Editing a minibinder against a Xanthomonas oryzae DUF4123 protein

Target, the DUF4123 domain-containing protein or one domain of it: MRYYAVIDSAQRPHFHERLDRLGAAYCSLFDQQAEESLTEIAPLLVACDRADPTSRLALELERLGAAKPAVSYIGSALPMQDLACHFRAFHLVKVPAEQGERDMLLRWYDTRILPVWLQLLTAEQKAVFTAGIEQWHYFDRFGDVQPLPLPGPLAAGL

Starting binder, 66 residues: GRIVVHLSREKTIKFLEDSAKYLKKNGDLEDAKIVEKITKAYKKGEEPFPKPSKDIPNGFFLKLLN

The predicted pose of the binder on its target:
Amino acid sequence: MRYYAVIDSAQRPHFHERLDRLGAAYCSLFDQQAEESLTEIAPLLVACDRADPTSRLALELERLGAAKPAVSYIGSALPMQDLACHFRAFHLVKVPAEQGERDMLLRWYDTRILPVWLQLLTAEQKAVFTAGIEQWHYFDRFGDVQPLPLPGPLAAGL
Amino acid sequence: GRIVVHLSREKTIKFLEDSAKYLKKNGDLEDAKIVEKITKAYKKGEEPFPKPSKDIPNGFFLKLLN
């Protein structure tokens, strides 16, 4: 099991600079996307060790999550590059407009709307969105950590 | 690689309305008002969605790509 955080840095612009100073391993989820020039607000995938809650990285993530609905914690067997590739695939949503479909950026990583988005998805779409993810917790608007319900009979009861 | 979720008009409106209700329930009243305005404009056949930018309010979750 590998542990990650997803950070909505639009709610804390320039958070990648703090990760740089901490020496954290991270990547932008806007890399190879149309938004890649928006480095100050790009969603970030951060490798983290949940076994050491007293590390400087762990404390910074807790501090941010307590203050803003901008942090998820993820457990997955996937390596960072595979998990990043997975998440990059879900930024695009097609929405009907008067003259055809429009391509939309979905900010699923904003934890104010993450549970709403998940409930909107069909069972198949939810299984694809959460594929390879075994644990997903997020800071809610009050700074409390909530589980995101994941599909599957074995995961649902844990 | 892209995995594309196609929303119907009905699902788009539901997502916007459910998001506004969730924001209100949790006391995010200013963000809820923004979402409600966007929902109303979308129902009228407008394209009310902003583009991604560092200057756009934090609470908005669907942004026009191009």
């Amino acid at each position: 099991m590998r542990y990650y955080a997803v950070i909505d840095s639009a709610q804390r612009p320039h958070f990648h600079e703090r990760l740089d100073r901490l020496g954290a391993a991270y990547c932008s989820l806007f890399d190879q996307q149309a938004e890649e020039s928006l480095t100050e607000i790009a969603p970030l995938l951060v490798a983290c060790d949940r076994a050491d809650p007293t590390s400087r990285l762990a404390l910074e993530l807790e501090r941010l999550g307590a203050a803003k609905p901008a942090v998820s914690y993820i457990g997955s067997a996937l390596p960072m590059q595979d998990l990043a590739c997975h998440f990059r695939a879900f930024h695009l949503v097609k929405v009907p407009a008067e003259q055809g479909e429009r391509d939309m950026l979905l900010r699923w990583y904003d934890t104010r709307i993450l549970p709403v988005w998940l409930q909107l998805l069909t069972a198949e779409q939810k299984a694809v969105f959460t594929a390879g993810i075994e644990q997903w917790h997020y800071f809610d608007r009050f700074g409390d950590v909530q589980p995101l319900p994941l599909p599957g009979p074995l995961a649902a009861g844990l | 690689g892209r995995i594309v979720v196609h929303l119907s008009r009905e699902k788009t409106i539901k997502f916007l309305e459910d998001s506004a209700k969730y924001l209100k329930k949790n006391g995010d009243l200013e963000d809820a008002k923004i979402v409600e305005k966007i929902t109303k404009a979308y129902k009228k056949g407008e394209e009310p969605f902003p583009k991604p930018s560092k200057d756009i309010p934090n609470g908005f979750f669907l942004k026009l790509l191009n």

The site combines target strands (L92 to P96, E101 to L106), a helical patch around V116, W117 and L120, and loops bearing R107, R112 and R141. All structures and binding outcomes here are computed estimates, and none has been measured. Each mutant is compared with the reference, the best design so far. Edits always refer to the binder.

1. Problem: H6 hydrogen-bonds to target E101 and lies against K94, while S8 grazes target P96 and S19 grazes target I113 and V116. What do H6→Y, S8→R and S19→V do together? Solution: They are expected to reduce affinity greatly. Y6 keeps both neighbors but loses the hydrogen bond, V19 meets target V116, and binder F61 loses its backbone bond to target R107. The lost bonds may matter, but no single edit can be blamed.

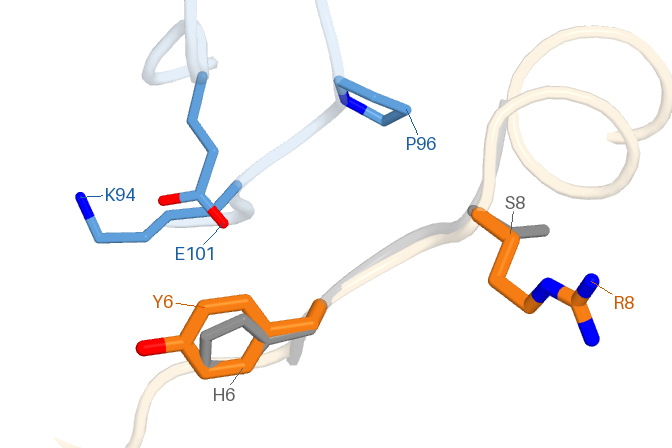
H6→Y and S8→R near target K94, P96 and E101, with old side chains gray, new ones orange and target residues blue. Each close-up shows one of several predicted models, with close polar atoms joined by dashes; the text follows the consensus of the predictions, so the two can differ.

2. Problem: K11, in the first helix, hydrogen-bonds to the backbone of target L120. How does K11→R fare? Solution: It is expected to enhance affinity and becomes the reference. R11 keeps the bond and also rests against L120, probably because arginine's broad, flat end can donate a hydrogen bond while covering more surface.

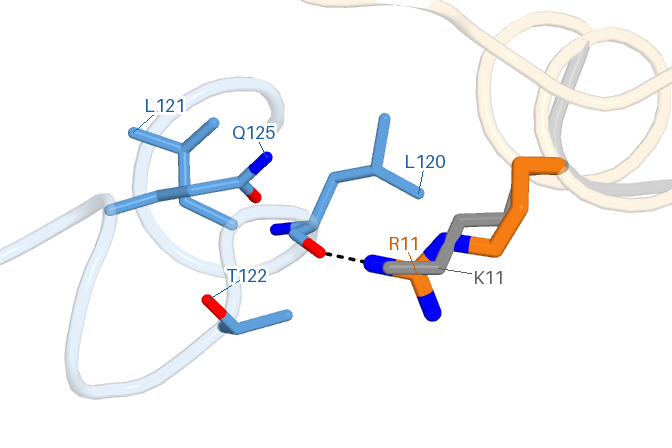
K11→R beside target L120, L121, T122 and Q125.

3. Problem: D31 forms a salt bridge with target R112, and L62, on the binder's strand, touches target M104 and L106. What follows from D31→Q with L62→A? Solution: Affinity is expected to fall. Q31 hardly reaches R112, although binder D28 now pairs with it. A62 contacts target L105 and bonds to its backbone, but leaves M104 and L106. Losing either the charge or the hydrophobic bulk could be responsible.

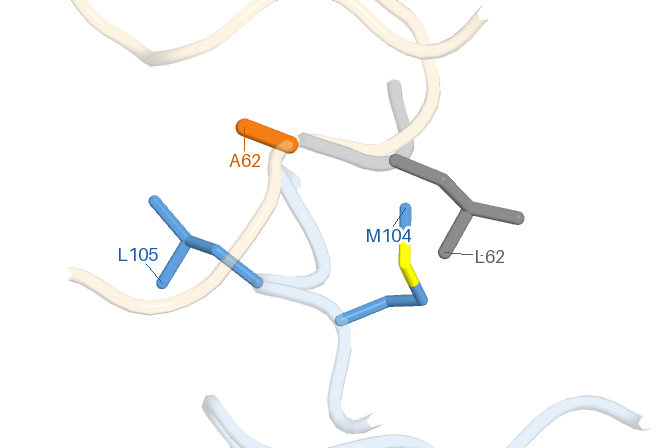
L62→A near target M104 and L105, with the old binder laid onto the new pose.

4. Problem: G45 skims target E98, and K63 makes a backbone hydrogen bond with target L105. What happens with G45→S and K63→E? Solution: The pair is expected to reduce affinity. S45 finds no lasting partner, while E63 keeps the backbone bond and lies against target R107 without forming a salt bridge. The contacts do not explain the loss.

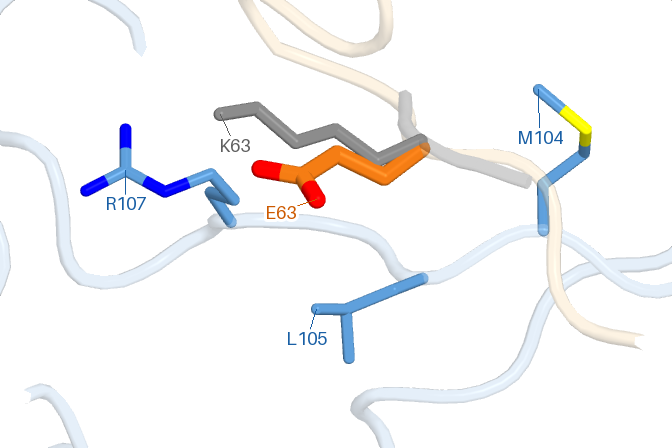
K63→E beside target M104, L105 and R107.

5. Problem: V5 touches target W117 and bonds to target K94, backbone to backbone. What does V5→F change? Solution: Expected affinity stays about level, and the edit is not kept. F5 retains both contacts and reaches target F90, L121 and Q125, while binder L7 slips off target V93. The pocket evidently has room for a ring, but added contact need not mean added benefit.

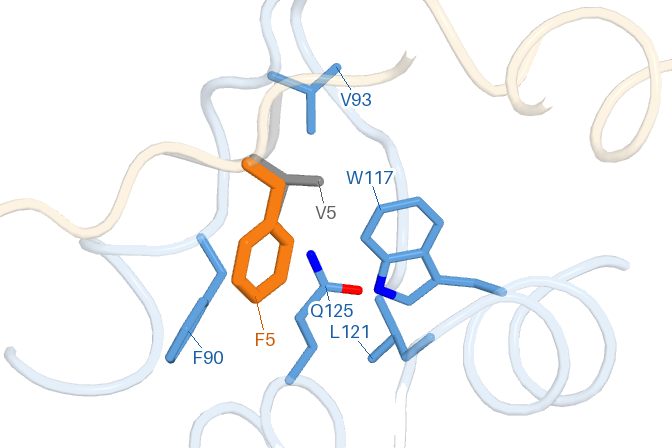
V5→F among target F90, V93, W117, L121 and Q125.

6. Problem: S53, in a loop, only brushes target I41. Does S53→I matter? Solution: No real change in affinity is expected, so the reference stands. I53 has no stable contact with the target, which probably leaves its hydrophobic side chain nothing to bury against.

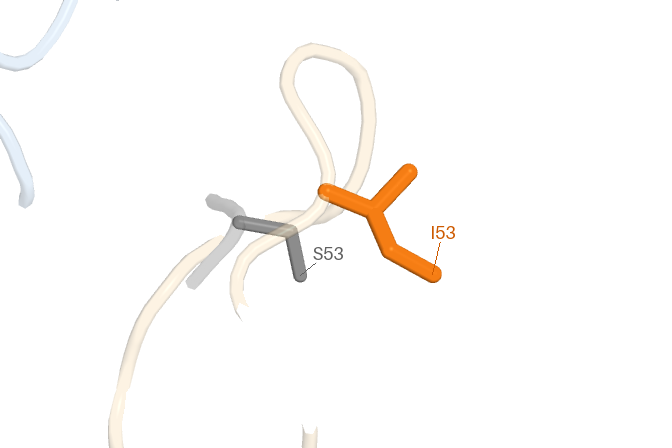
S53→I, with the old binder laid onto the new pose and no target residue near enough to draw.

7. Problem: D18, in the first helix, makes glancing contact with target V116. What is the effect of D18→I? Solution: A large drop in affinity is expected. I18 settles against V116, a seemingly good match, and binder L7 leaves target V93, as it did harmlessly in mutant 5. These contacts do not account for the drop. Aspartate may help the binder's own fold.

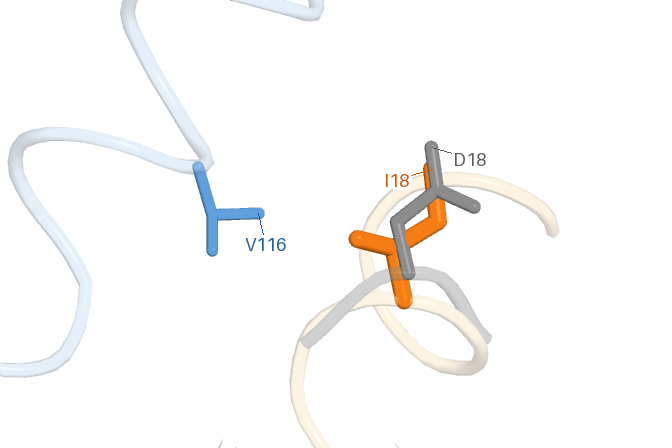
D18→I next to target V116.

8. Problem: V5 touches target W117, and V5 and K63 bond to the backbones of target K94 and L105, respectively. How do V5→F and K63→I perform together? Solution: This mutant is expected to enhance affinity, and both edits enter the reference. F5 fills the same pocket as before, and I63 keeps its backbone bond while lying against target L105 and R107. Since V5→F alone was neutral, K63→I appears to make the difference, by itself or in concert with F5. Isoleucine favors strands and removes a positive charge near R107.

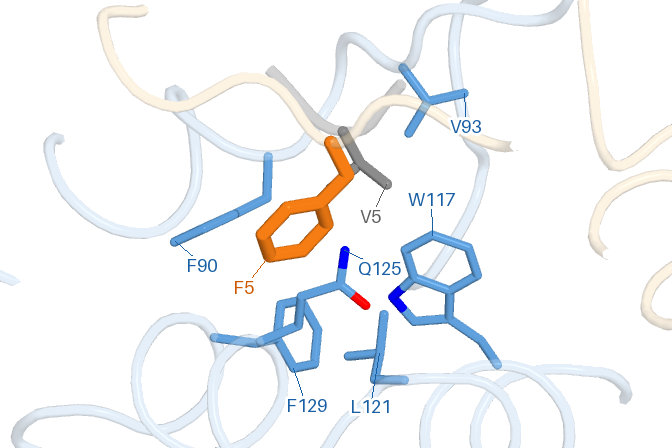
V5→F amid target F90, V93, W117, L121, Q125 and F129.

9. Problem: I3 touches target F90 and V128, H6 hydrogen-bonds to target E101, and F15 sits against target L106, V116, W117 and L120. What comes of I3→L, H6→R and F15→W? Solution: Together they are expected to reduce affinity, and the reference holds. R6 gains a salt bridge with E101, but L3 loses V128 and W15 loses V116. A poorer hydrophobic fit may outweigh the new charge pair.

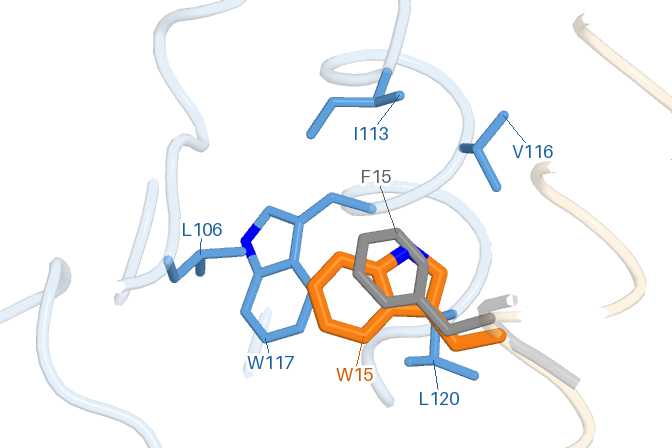
F15→W near target L106, I113, V116, W117 and L120.

10. Problem: R2 grazes target A89, E47 touches target A97 and forms a salt bridge with R102, and P52 brushes target L38. Where do R2→Y, E47→I and P52→L lead? Solution: Affinity is expected to rise, and all three are carried forward. Y2 has no persistent contact, and I47 keeps A97 but gives up the salt bridge. L52 nestles against target E35, L38 and L105. That new packing is a plausible source of the gain, though no mutant isolates it.

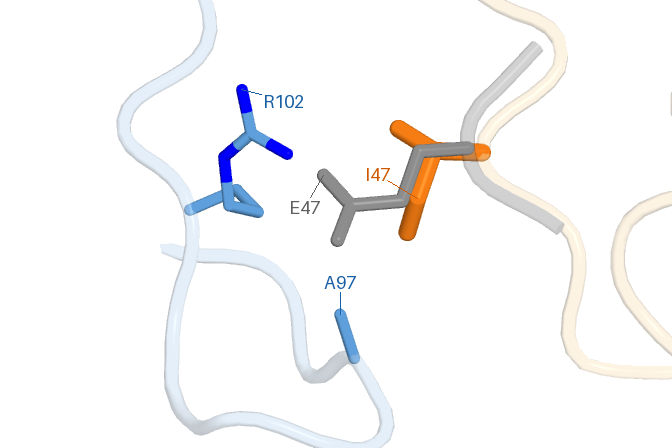
E47→I beside target A97 and R102.

11. Problem: F15 occupies the hydrophobic patch around target W117, K54 forms a salt bridge with target E40, and I56 touches target A10, I41 and R107. What about F15→Q, K54→L and I56→Y? Solution: The trio is expected to reduce affinity sharply. The binder can no longer be placed reliably, so its new contacts are unknown. Putting polar glutamine on a greasy patch is one suspect, alongside removal of the charge at 54 and extra bulk at 56.

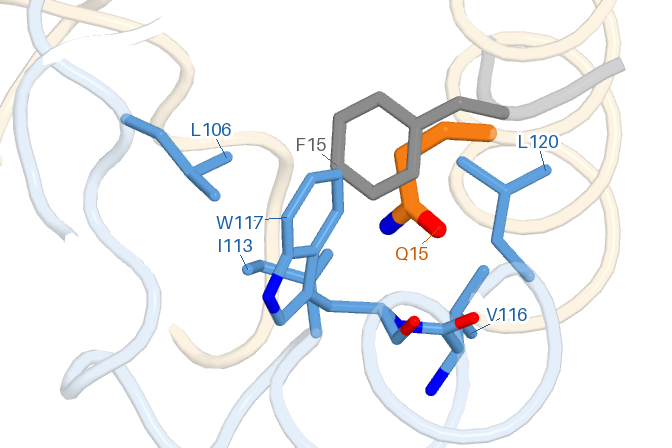
F15→Q near target L106, I113, V116, W117 and L120, with the mutant laid onto the earlier design's pose.

12. Problem: T12 touches target V95, while L65 lies against target E35 and D103 to L105, bonding to the D103 backbone. How do T12→H and L65→I compare with the reference? Solution: Lower affinity is expected. H12 still meets V95, and I65 keeps the backbone bond while trading packing against D103 for target L92. Binder F15 loses target L106 and binder Y42 loses V95, suggesting that the new shapes disturb neighboring contacts.

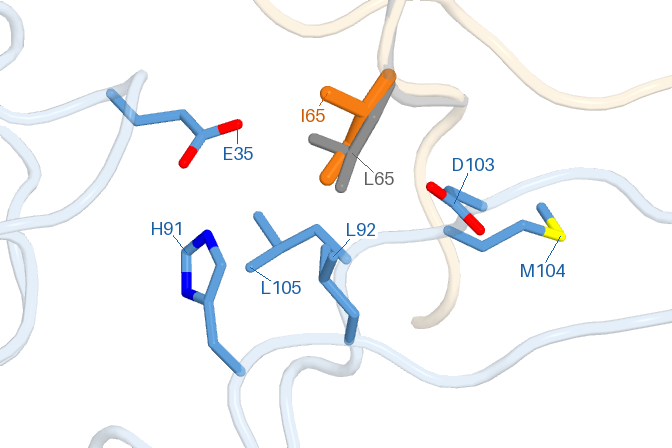
L65→I among target E35, H91, L92, D103, M104 and L105.

13. Problem: H6 hydrogen-bonds to target E101, and L52 contacts target E35, L38 and L105. What results from H6→N with L52→W? Solution: These edits are expected to reduce affinity. The shorter N6 touches only target K94. W52 swaps E35 for target I41, which binder I56 loses. Either the missing hydrogen bond or crowding by tryptophan could explain the outcome.

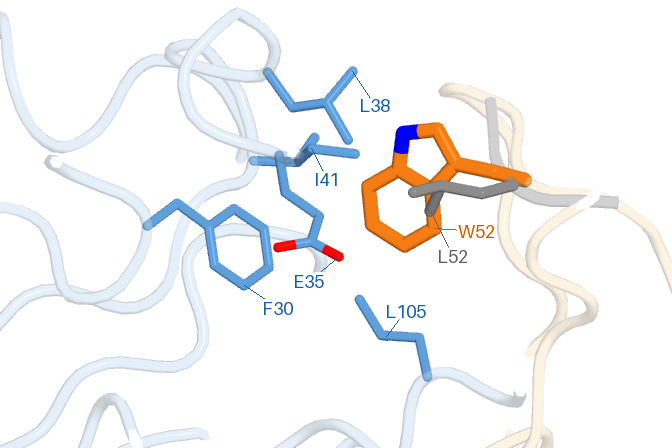
L52→W near target F30, E35, L38, I41 and L105.

14. Problem: F5 sits among target F90, W117, L121 and Q125. What does F5→Y do there? Solution: Affinity is expected to remain much the same, and F5 stays. Y5 keeps those contacts and adds a hydrogen bond to the Q125 backbone, which may only repay the cost of taking its hydroxyl out of water.

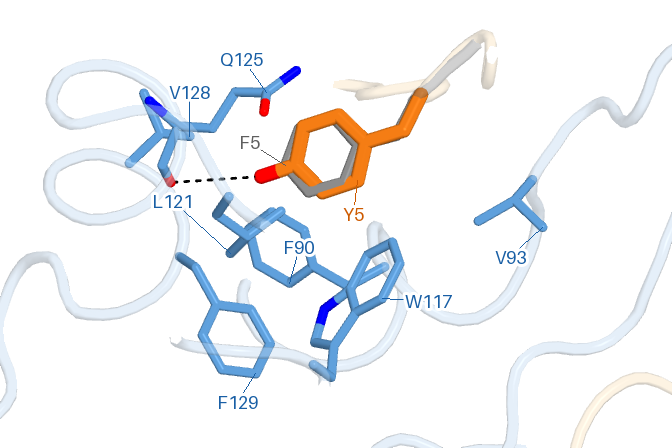
F5→Y among target F90, V93, W117, L121, Q125, V128 and F129.

15. Problem: Y22, in the first helix, rests on target R112, P115 and V116. How does Y22→W turn out? Solution: It is expected to leave affinity essentially unchanged and is not adopted. W22 still covers P115 and V116 and now hydrogen-bonds to the R112 backbone. Either ring seems to suit this surface.

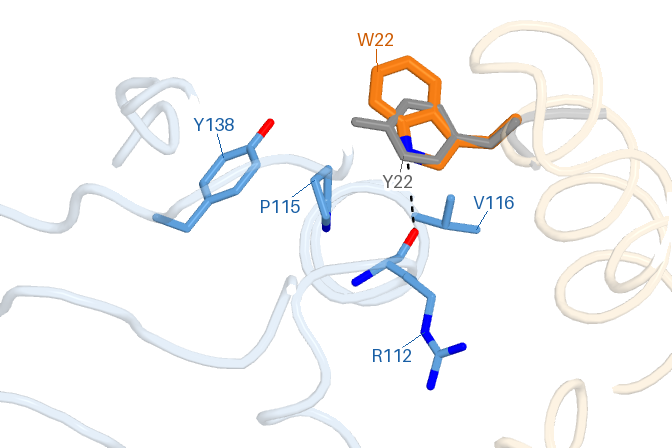
Y22→W beside target R112, P115, V116 and Y138.

16. Problem: F61 bonds to the backbone of target R107 and touches D110, R112 and I113, while L64 lies against target R102 and M104. What do F61→W and L64→S bring? Solution: They are expected to reduce affinity substantially. W61 preserves the old contacts, but S64 scarcely reaches its neighbors, and binder L62 also loses M104. Uncovering that methionine is the likelier cause, although neither edit is tried alone.

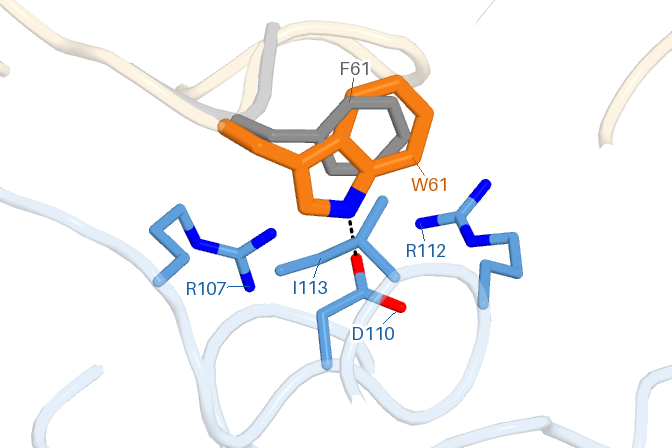
F61→W near target R107, D110, R112 and I113.

17. Problem: R11 hydrogen-bonds to the backbone of target L120, S19 skims target I113 and V116, and N58 skims target R112. What follows from R11→E, S19→I and N58→H? Solution: Expected affinity declines. I19 gains closer contact with I113 and V116, and H58 remains peripheral. E11 loses the hydrogen bond, as a carboxylate cannot donate to a backbone carbonyl. That may contribute, though mutant 1 also fared poorly with a branched residue at 19.

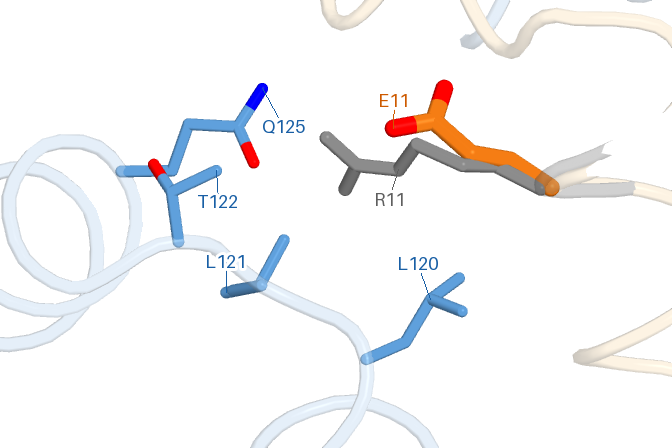
R11→E beside target L120, L121, T122 and Q125.

18. Problem: F5 occupies the pocket by target F90 and W117, and R11 bonds to the target L120 backbone. What is the result of F5→Y with R11→L? Solution: The combination is expected to reduce affinity. Y5 adds target V93 but lacks the Q125 bond seen in mutant 14, and L11 touches L120 without hydrogen bonding. Because F5→Y alone was neutral, R11→L is the probable cause, suggesting that hydrophobic contact cannot replace the bond.

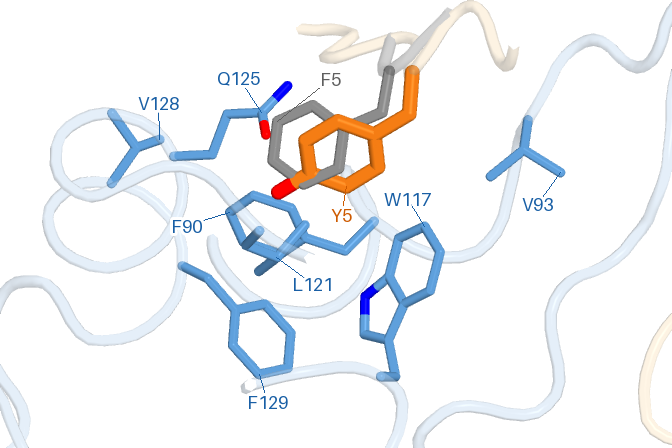
F5→Y amid target F90, V93, W117, L121, Q125, V128 and F129.

The best design is mutant 10, which carries R2→Y, V5→F, K11→R, E47→I, P52→L and K63→I. Its interface is modelled with confidence, and it is expected to enhance affinity greatly over the starting binder.

Final binder: GYIVFHLSRERTIKFLEDSAKYLKKNGDLEDAKIVEKITKAYKKGEIPFPKLSKDIPNGFFLILLN

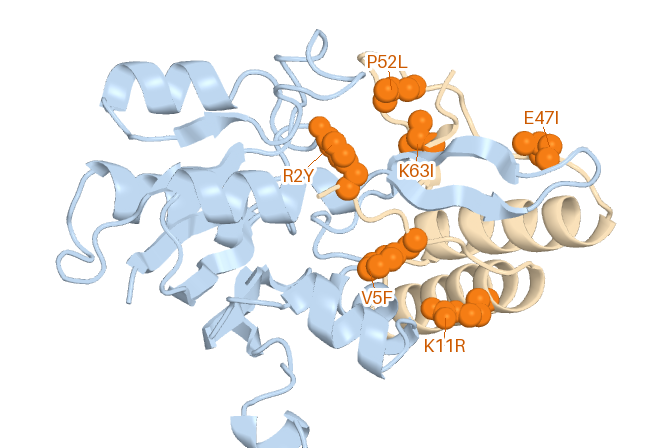
The whole final complex, with the target pale blue, the binder pale orange and side chains that differ from the start as orange spheres.

Against this target, the predictions favor hydrophobic coverage framed by backbone hydrogen bonds, from binder positions 5 and 7 to target K94 and from 61, 63 and 65 to target R107, L105 and D103. The favored side chains are phenylalanine at 15 for the target's W117 patch, leucines at 62 and 64 over target M104, and isoleucine at 63 and leucine at 52 beside target L105. Positions 5 and 22 accept more than one aromatic ring.

Among polar contacts, the clearest preference is for a long hydrogen-bond donor at 11, ideally arginine, reaching the target L120 backbone. Keeping binder H6, D31 and K54 opposite target E101, R112 and E40 also looks prudent, though each was changed only alongside other edits.

The predictions argue against isoleucine at 18 and, less directly, against removing the donor at 11, putting a polar residue at 15 or shrinking 62 or 64. Extra hydrophobic bulk brings no expected gain at 53, where it finds no target surface to cover.